Q: The target is small ribosomal subunit protein bS6 from Mycoplasmatota, with this sequence: MSKYEIMMIVDPKADVKVAFDLLSEVFGKGVQKAEKLENNRLAYKIKKSEFGQYVLANVETEGSNISEFTRRTNIIKEVLKITCYQLR

The starting minibinder is: MERERLLELIDRQLEAAKKRPQDGFIGRAIEILEEIKKVAEENPEDFKEKVKEALSEDDADSLQHASVLVDKEENELFIEFFEILGINQ

Predicted complex (target, then binder):
Amino acid sequence: MSKYEIMMIVDPKADVKVAFDLLSEVFGKGVQKAEKLENNRLAYKIKKSEFGQYVLANVETEGSNISEFTRRTNIIKEVLKITCYQLR
Amino acid sequence: MERERLLELIDRQLEAAKKRPQDGFIGRAIEILEEIKKVAEENPEDFKEKVKEALSEDDADSLQHASVLVDKEENELFIEFFEILGINQ
């Protein structure tokens, strides 16, 4: 079990619920906190978008679940970017 | 002018980030900013190219995420950081 900080960026025209559902489906009870941030401006464009919906999550999980999460987000067009950072 | 402005933006972001818990994306961003500050200081004639060479895509993502977490004003000012480097276009 390791702790991760995850940032998800959802397409500004999509339902941000997709990010919360994905976190719950992959991590279940491992999700310690998940929140949509108020800021929606990207400091640089991602897939030609200047805006996005930020979801910040703290999870406790095994690395195999992080790999599964990454794989599933790559299939979901509404999720522009994920970044998972292992906490120390 | 652009090098001086870039260094100012880095210093401002470092100051703001260091007021917060220095773990996760914020902690990583501090490490990155300190490294690229030295690169820009040491390479006055080609700082843009040298900084871009030192800045991986993952590191640029970490800087963006940290700027969002610091506050809205710092995030919007950091748009200029990426514009100077040519990353946003």

Every structure and binding effect discussed here is a computed prediction, not a measurement.

Is replacing binder Phe25 with Trp predicted to improve on the starting design?

A: No, Phe25 to Trp is a predicted step backward. Phe25, in helix 2, rests against target Glu5, Ile6, Met7, Thr83 and Tyr85, and its backbone hydrogen-bonds to Glu5. The mutant cannot be placed reliably, so its contacts are unknown, though the larger ring may not fit against these strands. Phe25 stays.

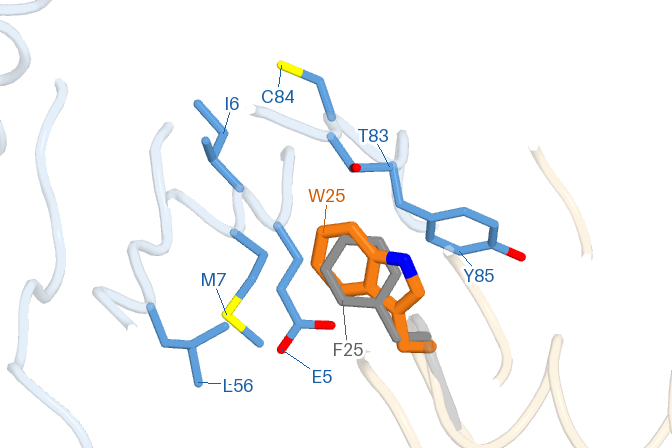
Binder Phe25 to Trp, with the old side chain gray, the new one orange, and target residues including Glu5, Met7 and Tyr85 blue. Throughout, dashed lines are the polar contacts of just the one model drawn; the description keeps to bonds found in a majority of the models.

Q: What does Asn88 to Val do to the binder's affinity?

A: It has no discernible predicted effect. This loop residue only grazes target Tyr44 and Lys45, and valine likewise just brushes Tyr44. Binder Val68 picks up contact with target Leu37, without evident benefit. The starting design remains the best design so far.

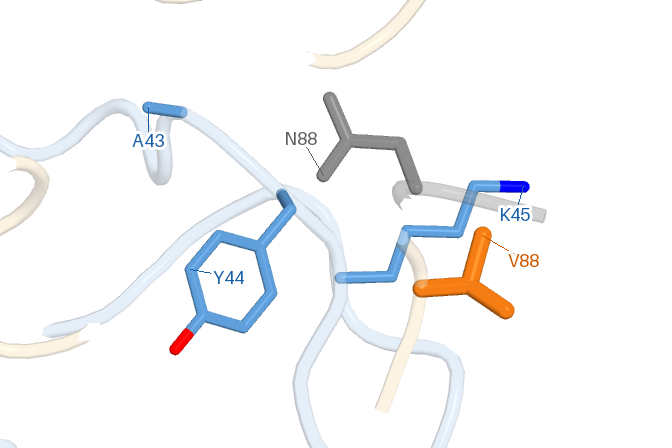
Binder Asn88 to Val, with target Ala43, Tyr44 and Lys45.

Q: Which direction does binding move with Ala60 to Met?

A: Sharply upward in the prediction. Both side chains lie against target Tyr44 from helix 4, but the long, flexible methionine probably covers more of the aromatic ring than alanine's methyl group can. Met60 is carried forward.

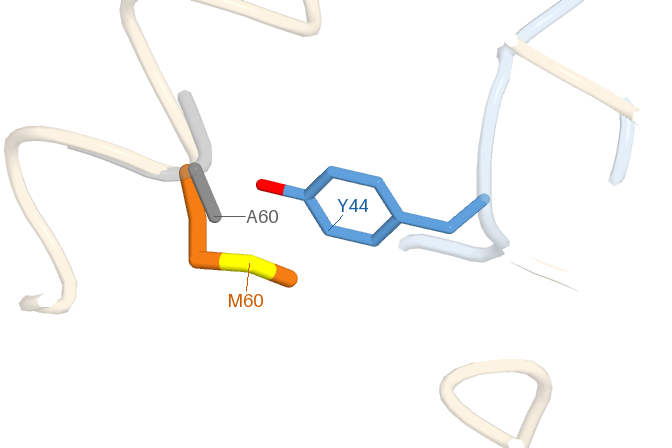
Binder Ala60 to Met, with target Tyr44.

Q: Is Lys72 to Gly expected to improve on the best design so far?

A: No, it is predicted to be worse, so Lys72 stays. Either residue makes only glancing contact with target Asn39, which leaves the loss unexplained. Glycine's flexibility might destabilize helix 5, where this position sits.

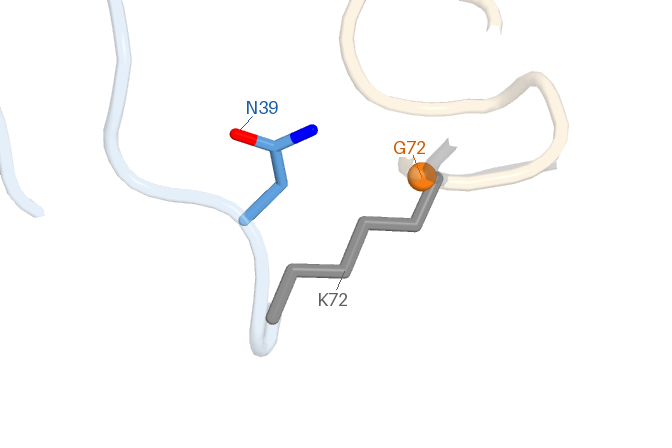
Binder Lys72 to Gly, with target Asn39.

Q: How does Glu31 to Gln affect affinity?

A: Predicted affinity decreases, and Glu31 is kept. The replacement removes a negative charge from helix 2, but neither residue has a lasting contact with the target, so the interface offers no explanation.

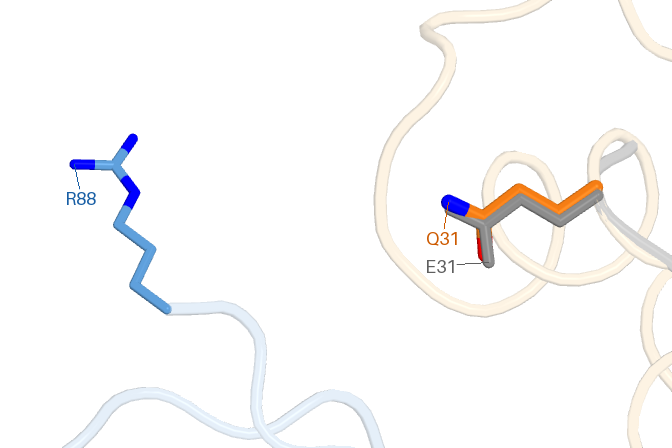
Binder Glu31 to Gln, with target Arg88.

Q: Which way does binding go with Gln64 to Val?

A: Predicted binding falls steeply. From helix 4, Gln64 nestles against target Leu42, Ala43 and Tyr44 and hydrogen-bonds to the backbone of the latter two. Valine still touches Ala43 and Tyr44 but has no amide to make those bonds, which likely accounts for the loss. New contacts elsewhere, including binder Leu69 with target Leu56, do not compensate. Gln64 stays.

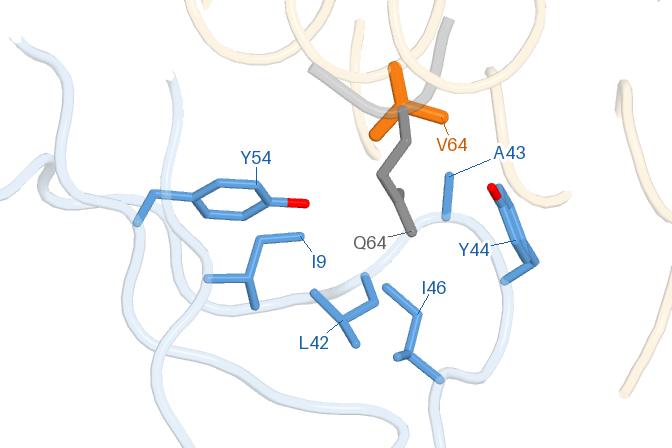
Binder Gln64 to Val, with target residues including Leu42, Ala43 and Tyr44.

Q: Does the Asp61 to Pro mutant beat the best design so far?

A: No, it is predicted to be far worse. Asp61 forms a salt bridge with target Lys81, whereas proline touches that lysine without pairing with its charge. Binder Glu57 also loses its salt bridge to Lys81, and binder Ile87 comes off target Tyr44. Proline may additionally distort helix 4, so charge and shape could both contribute. Asp61 is retained.

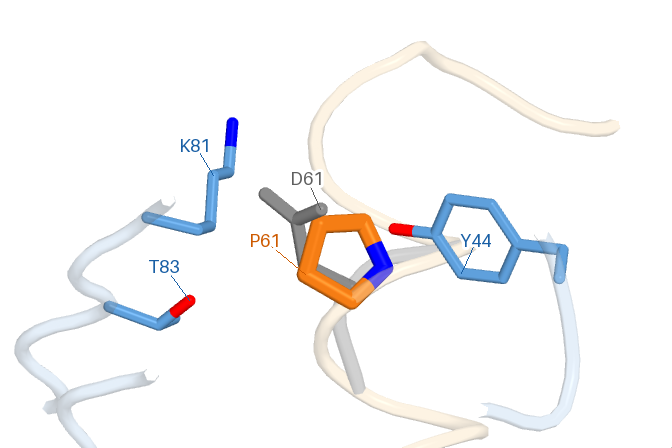
Binder Asp61 to Pro, with target Tyr44, Lys81 and Thr83.

Q: What is the effect of Met60 to Lys on affinity?

A: Computed affinity decreases. Lysine still lies against target Tyr44, but the salt bridge between binder Glu57 and target Lys81 disappears. Its compact charged tip may suit the ring less well than methionine's thioether, or may disturb nearby charge pairing. Met60 stays.

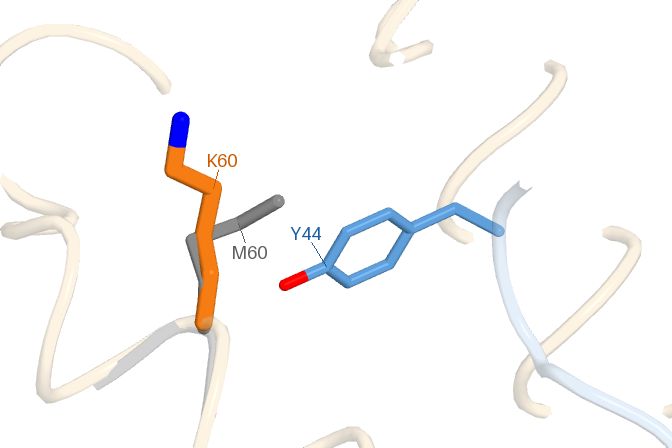
Binder Met60 to Lys, with target Tyr44.

Q: Where does binding move with Val68 to Ile?

A: Far downward, according to the prediction. Both residues, in helix 4, contact target Leu37, Asn39 and Tyr54, and binder Asn75 even gains a hydrogen bond to the backbone of target Arg41. The contacts show no clear cause, though the extra carbon may crowd a tight spot. The replacement is dropped.

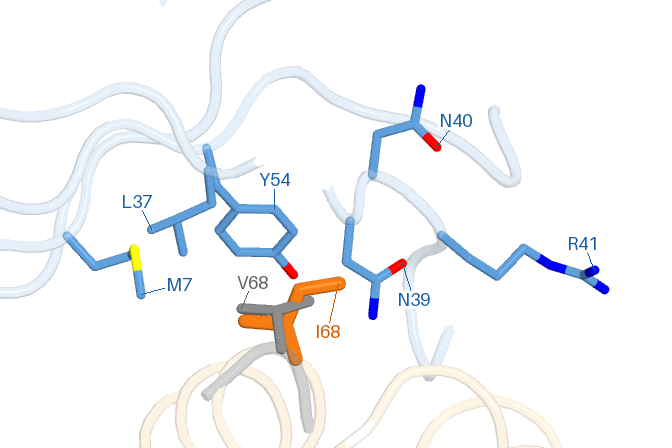
Binder Val68 to Ile, with target residues including Leu37, Asn39 and Tyr54.

Q: Is Leu69 to Gln predicted to be an improvement?

A: No, it is a predicted step backward. Leu69, in helix 4, presses on target Met7, while glutamine only skims target Glu5, Met7, Leu37 and Leu56. Binder Asp61 also loses its packing against target Lys81. A polar amide seems a poor match for this largely hydrophobic patch, and the mutant is set aside.

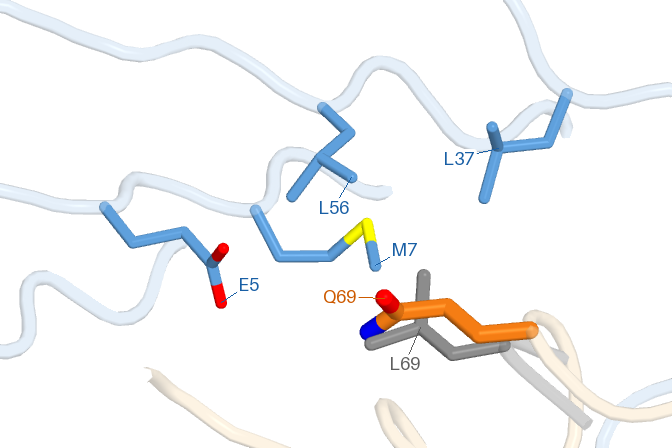
Binder Leu69 to Gln, with target Glu5, Met7, Leu37 and Leu56.

Q: How does affinity respond to Gly24 to Val?

A: Predicted affinity decreases greatly. The loop glycine scarcely reaches target Glu5, Tyr85 and Leu87, while valine sits against them and makes a backbone hydrogen bond to Glu5. However, binder Phe25 loses its own bond to Glu5, and binder Asp23 ends up near that like-charged glutamate. Valine probably reshapes the loop at a cost that outweighs the added contacts. Gly24 stays.

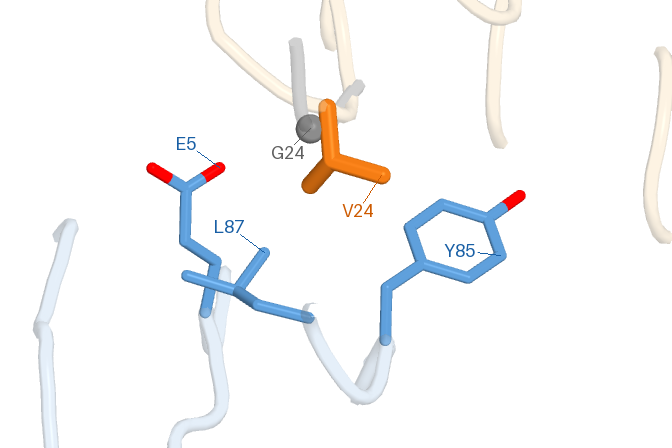
Binder Gly24 to Val, with target Glu5, Tyr85 and Leu87.

Q: Which direction does binding take with Arg28 to Leu, Leu69 to Ile and Ile79 to Val together?

A: Modelled binding drops a long way. Position 28, in helix 2, still touches target Tyr85, and Ile69 adds target Leu56 to its Met7 contact. In helix 5, the shorter Val79 keeps target Arg41 but loses Ala43. Binder His65 and Ile87 also lose target Ile9 and Tyr44, respectively. Looser packing may be responsible, but no single replacement can be blamed, and none is kept.

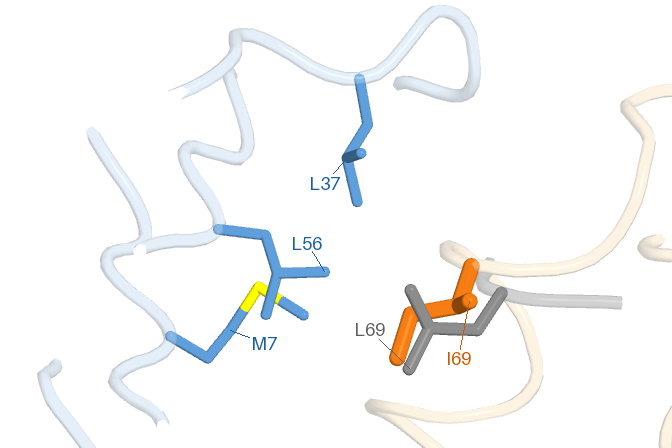
Binder Leu69 to Ile, with target Met7, Leu37 and Leu56.

Q: Does Val68 to Gly improve on the best design so far?

A: Yes, it is a large predicted improvement. Valine's packing against target Leu37, Asn39 and Tyr54 gives way to a hydrogen bond between the glycine backbone and Asn39. Binder Ser67 now hydrogen-bonds to target Tyr54, and binder Leu69 reaches target Leu37 and Leu56, although binder Glu57 loses its salt bridge to target Lys81. Removing the side chain plausibly lets the helix settle closer, which also fits the poor result with isoleucine. Gly68 is carried forward alongside Met60.

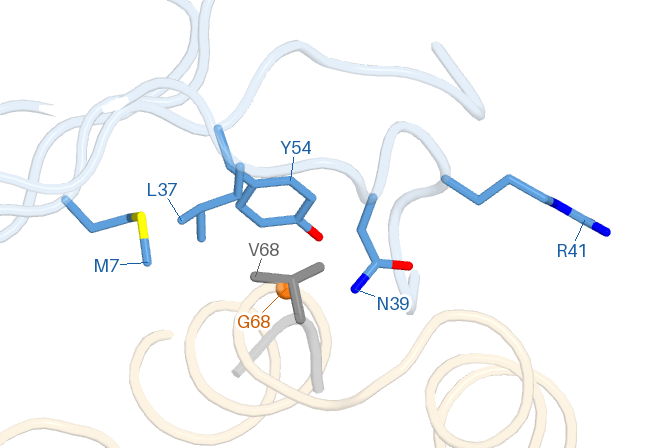
Binder Val68 to Gly, with target residues including Leu37, Asn39 and Tyr54.

Q: What do Arg28 to Ala, His65 to Ala and Leu69 to Met together do to affinity?

A: Predicted affinity increases. Ala28 keeps the contact with target Tyr85. In helix 4, His65 touches target Met7 and Ile9 and hydrogen-bonds to Thr83, whereas alanine retains only Met7. Met69 holds target Met7 and Leu56 but gives up Leu37.

Binder Phe25, Asp61 and Gln64 gain packing against target Leu56, Thr83 and Ile9, respectively, while some packing against target Lys81 and Asn39 is lost. The smaller side chains may let their neighbours fit more closely, but the credit cannot be divided. All three replacements are kept.

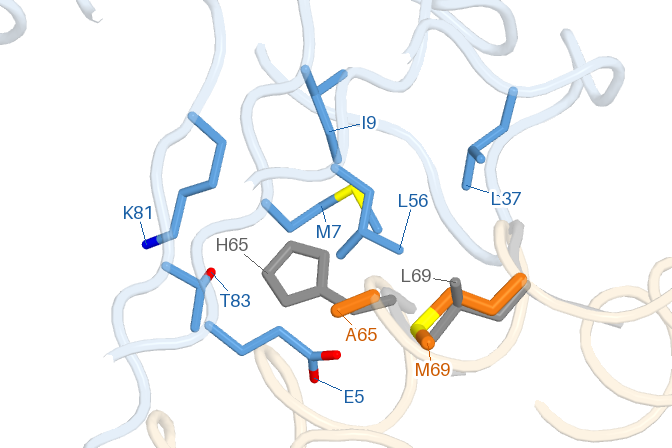
Binder Leu69 to Met and His65 to Ala, with target residues including Met7, Ile9, Leu56 and Thr83.

Q: Which way does binding move with Ser67 to Ile, Met69 to Tyr and Ile79 to Tyr?

A: Strongly downward in the prediction. In helix 4, Ile67 trades serine's hydrogen bond to target Tyr54 for contact with Ala43 and a backbone bond to Asn39. Tyr69 keeps target Met7 and Leu56 and adds a hydrogen bond to Glu5, while Tyr79 stays on target Arg41. Binder Glu76 gains a salt bridge to Arg41, but binder Gly68 loses its bond to target Asn39, and binder Phe25 leaves target Leu56. The added bulk may spoil the close fit, though the individual effects are unknown. None is carried forward.

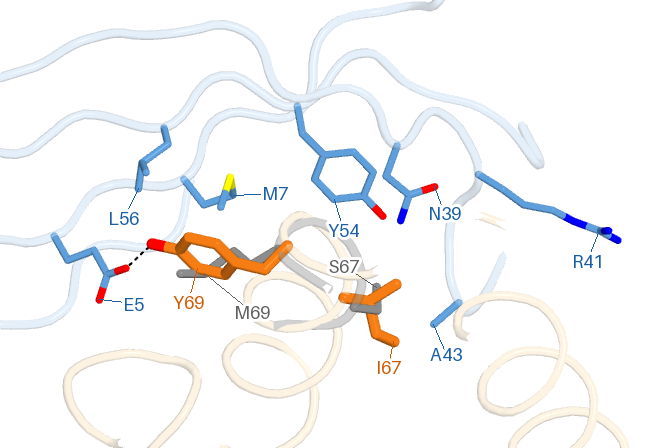
Binder Met69 to Tyr and Ser67 to Ile, with target residues including Glu5, Met7, Asn39 and Tyr54.

Q: Is Met60 to Arg expected to improve on the best design so far?

A: No, the two are predicted to be roughly equal. Each residue lies against target Tyr44 and hydrogen-bonds to it through the binder backbone. Arginine's long chain and flat guanidinium group may cover the ring about as well as methionine does. Charge alone therefore may not explain the lysine result, although that mutant has different neighbouring residues. Met60 stays.

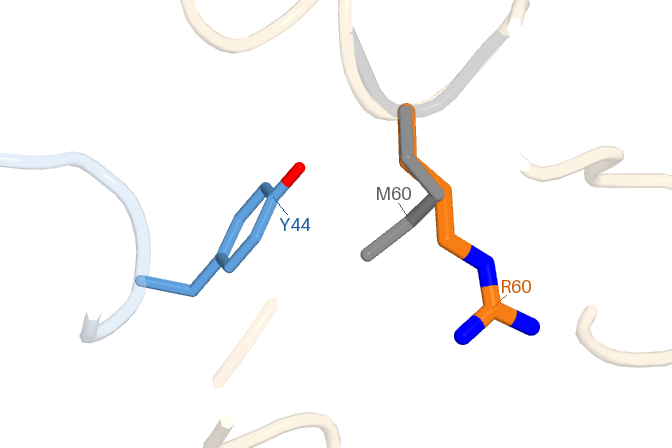
Binder Met60 to Arg, with target Tyr44.

Q: Which design is best overall?

A: The one carrying Arg28 to Ala, Ala60 to Met, His65 to Ala, Val68 to Gly and Leu69 to Met. It is predicted to bind far better than the start, and its interface is modelled with confidence.

Its sequence is: MERERLLELIDRQLEAAKKRPQDGFIGAAIEILEEIKKVAEENPEDFKEKVKEALSEDDMDSLQAASGMVDKEENELFIEFFEILGINQ

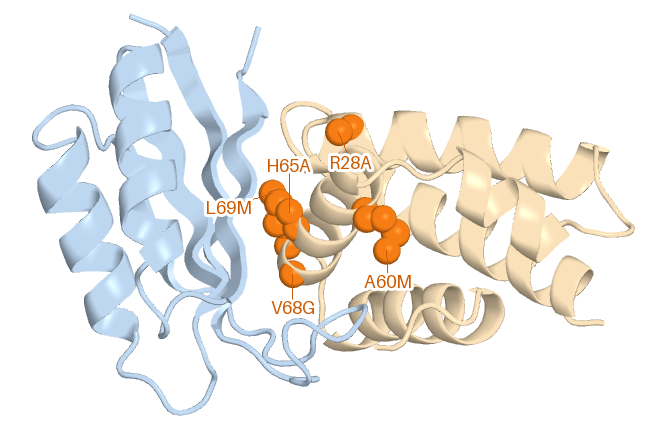
The whole final complex, with the target pale blue, the binder pale orange and the side chains that differ from the start as orange spheres.

Q: What does this target want from a binder?

A: Along the target's strands, the predictions favor binder Phe25 against Met7, Thr83 and Tyr85, a hydrophobic Leu or Met at binder position 69 over target Met7 and Leu56, and binder Asp61 paired with target Lys81. At the target loop containing Ala43 and Tyr44, they favor binder Gln64 to hydrogen-bond to the backbone, and Met or Arg at binder position 60 to cover the ring.

They also favor little bulk near target Asn39 and Tyr54, where binder Gly68 and Ser67 make hydrogen bonds. Alanines at binder positions 28 and 65 are supported only as a group with Met69.

In the binder, the predictions argue against Val24, Trp25, Lys60, Pro61, Val64, Ile68 and Gln69, and for keeping Glu31 and Lys72 despite their minimal target contact. Added contacts alone are a poor guide: the predictions appear to favor a close fit that preserves the hydrogen bonds involving either partner's backbone.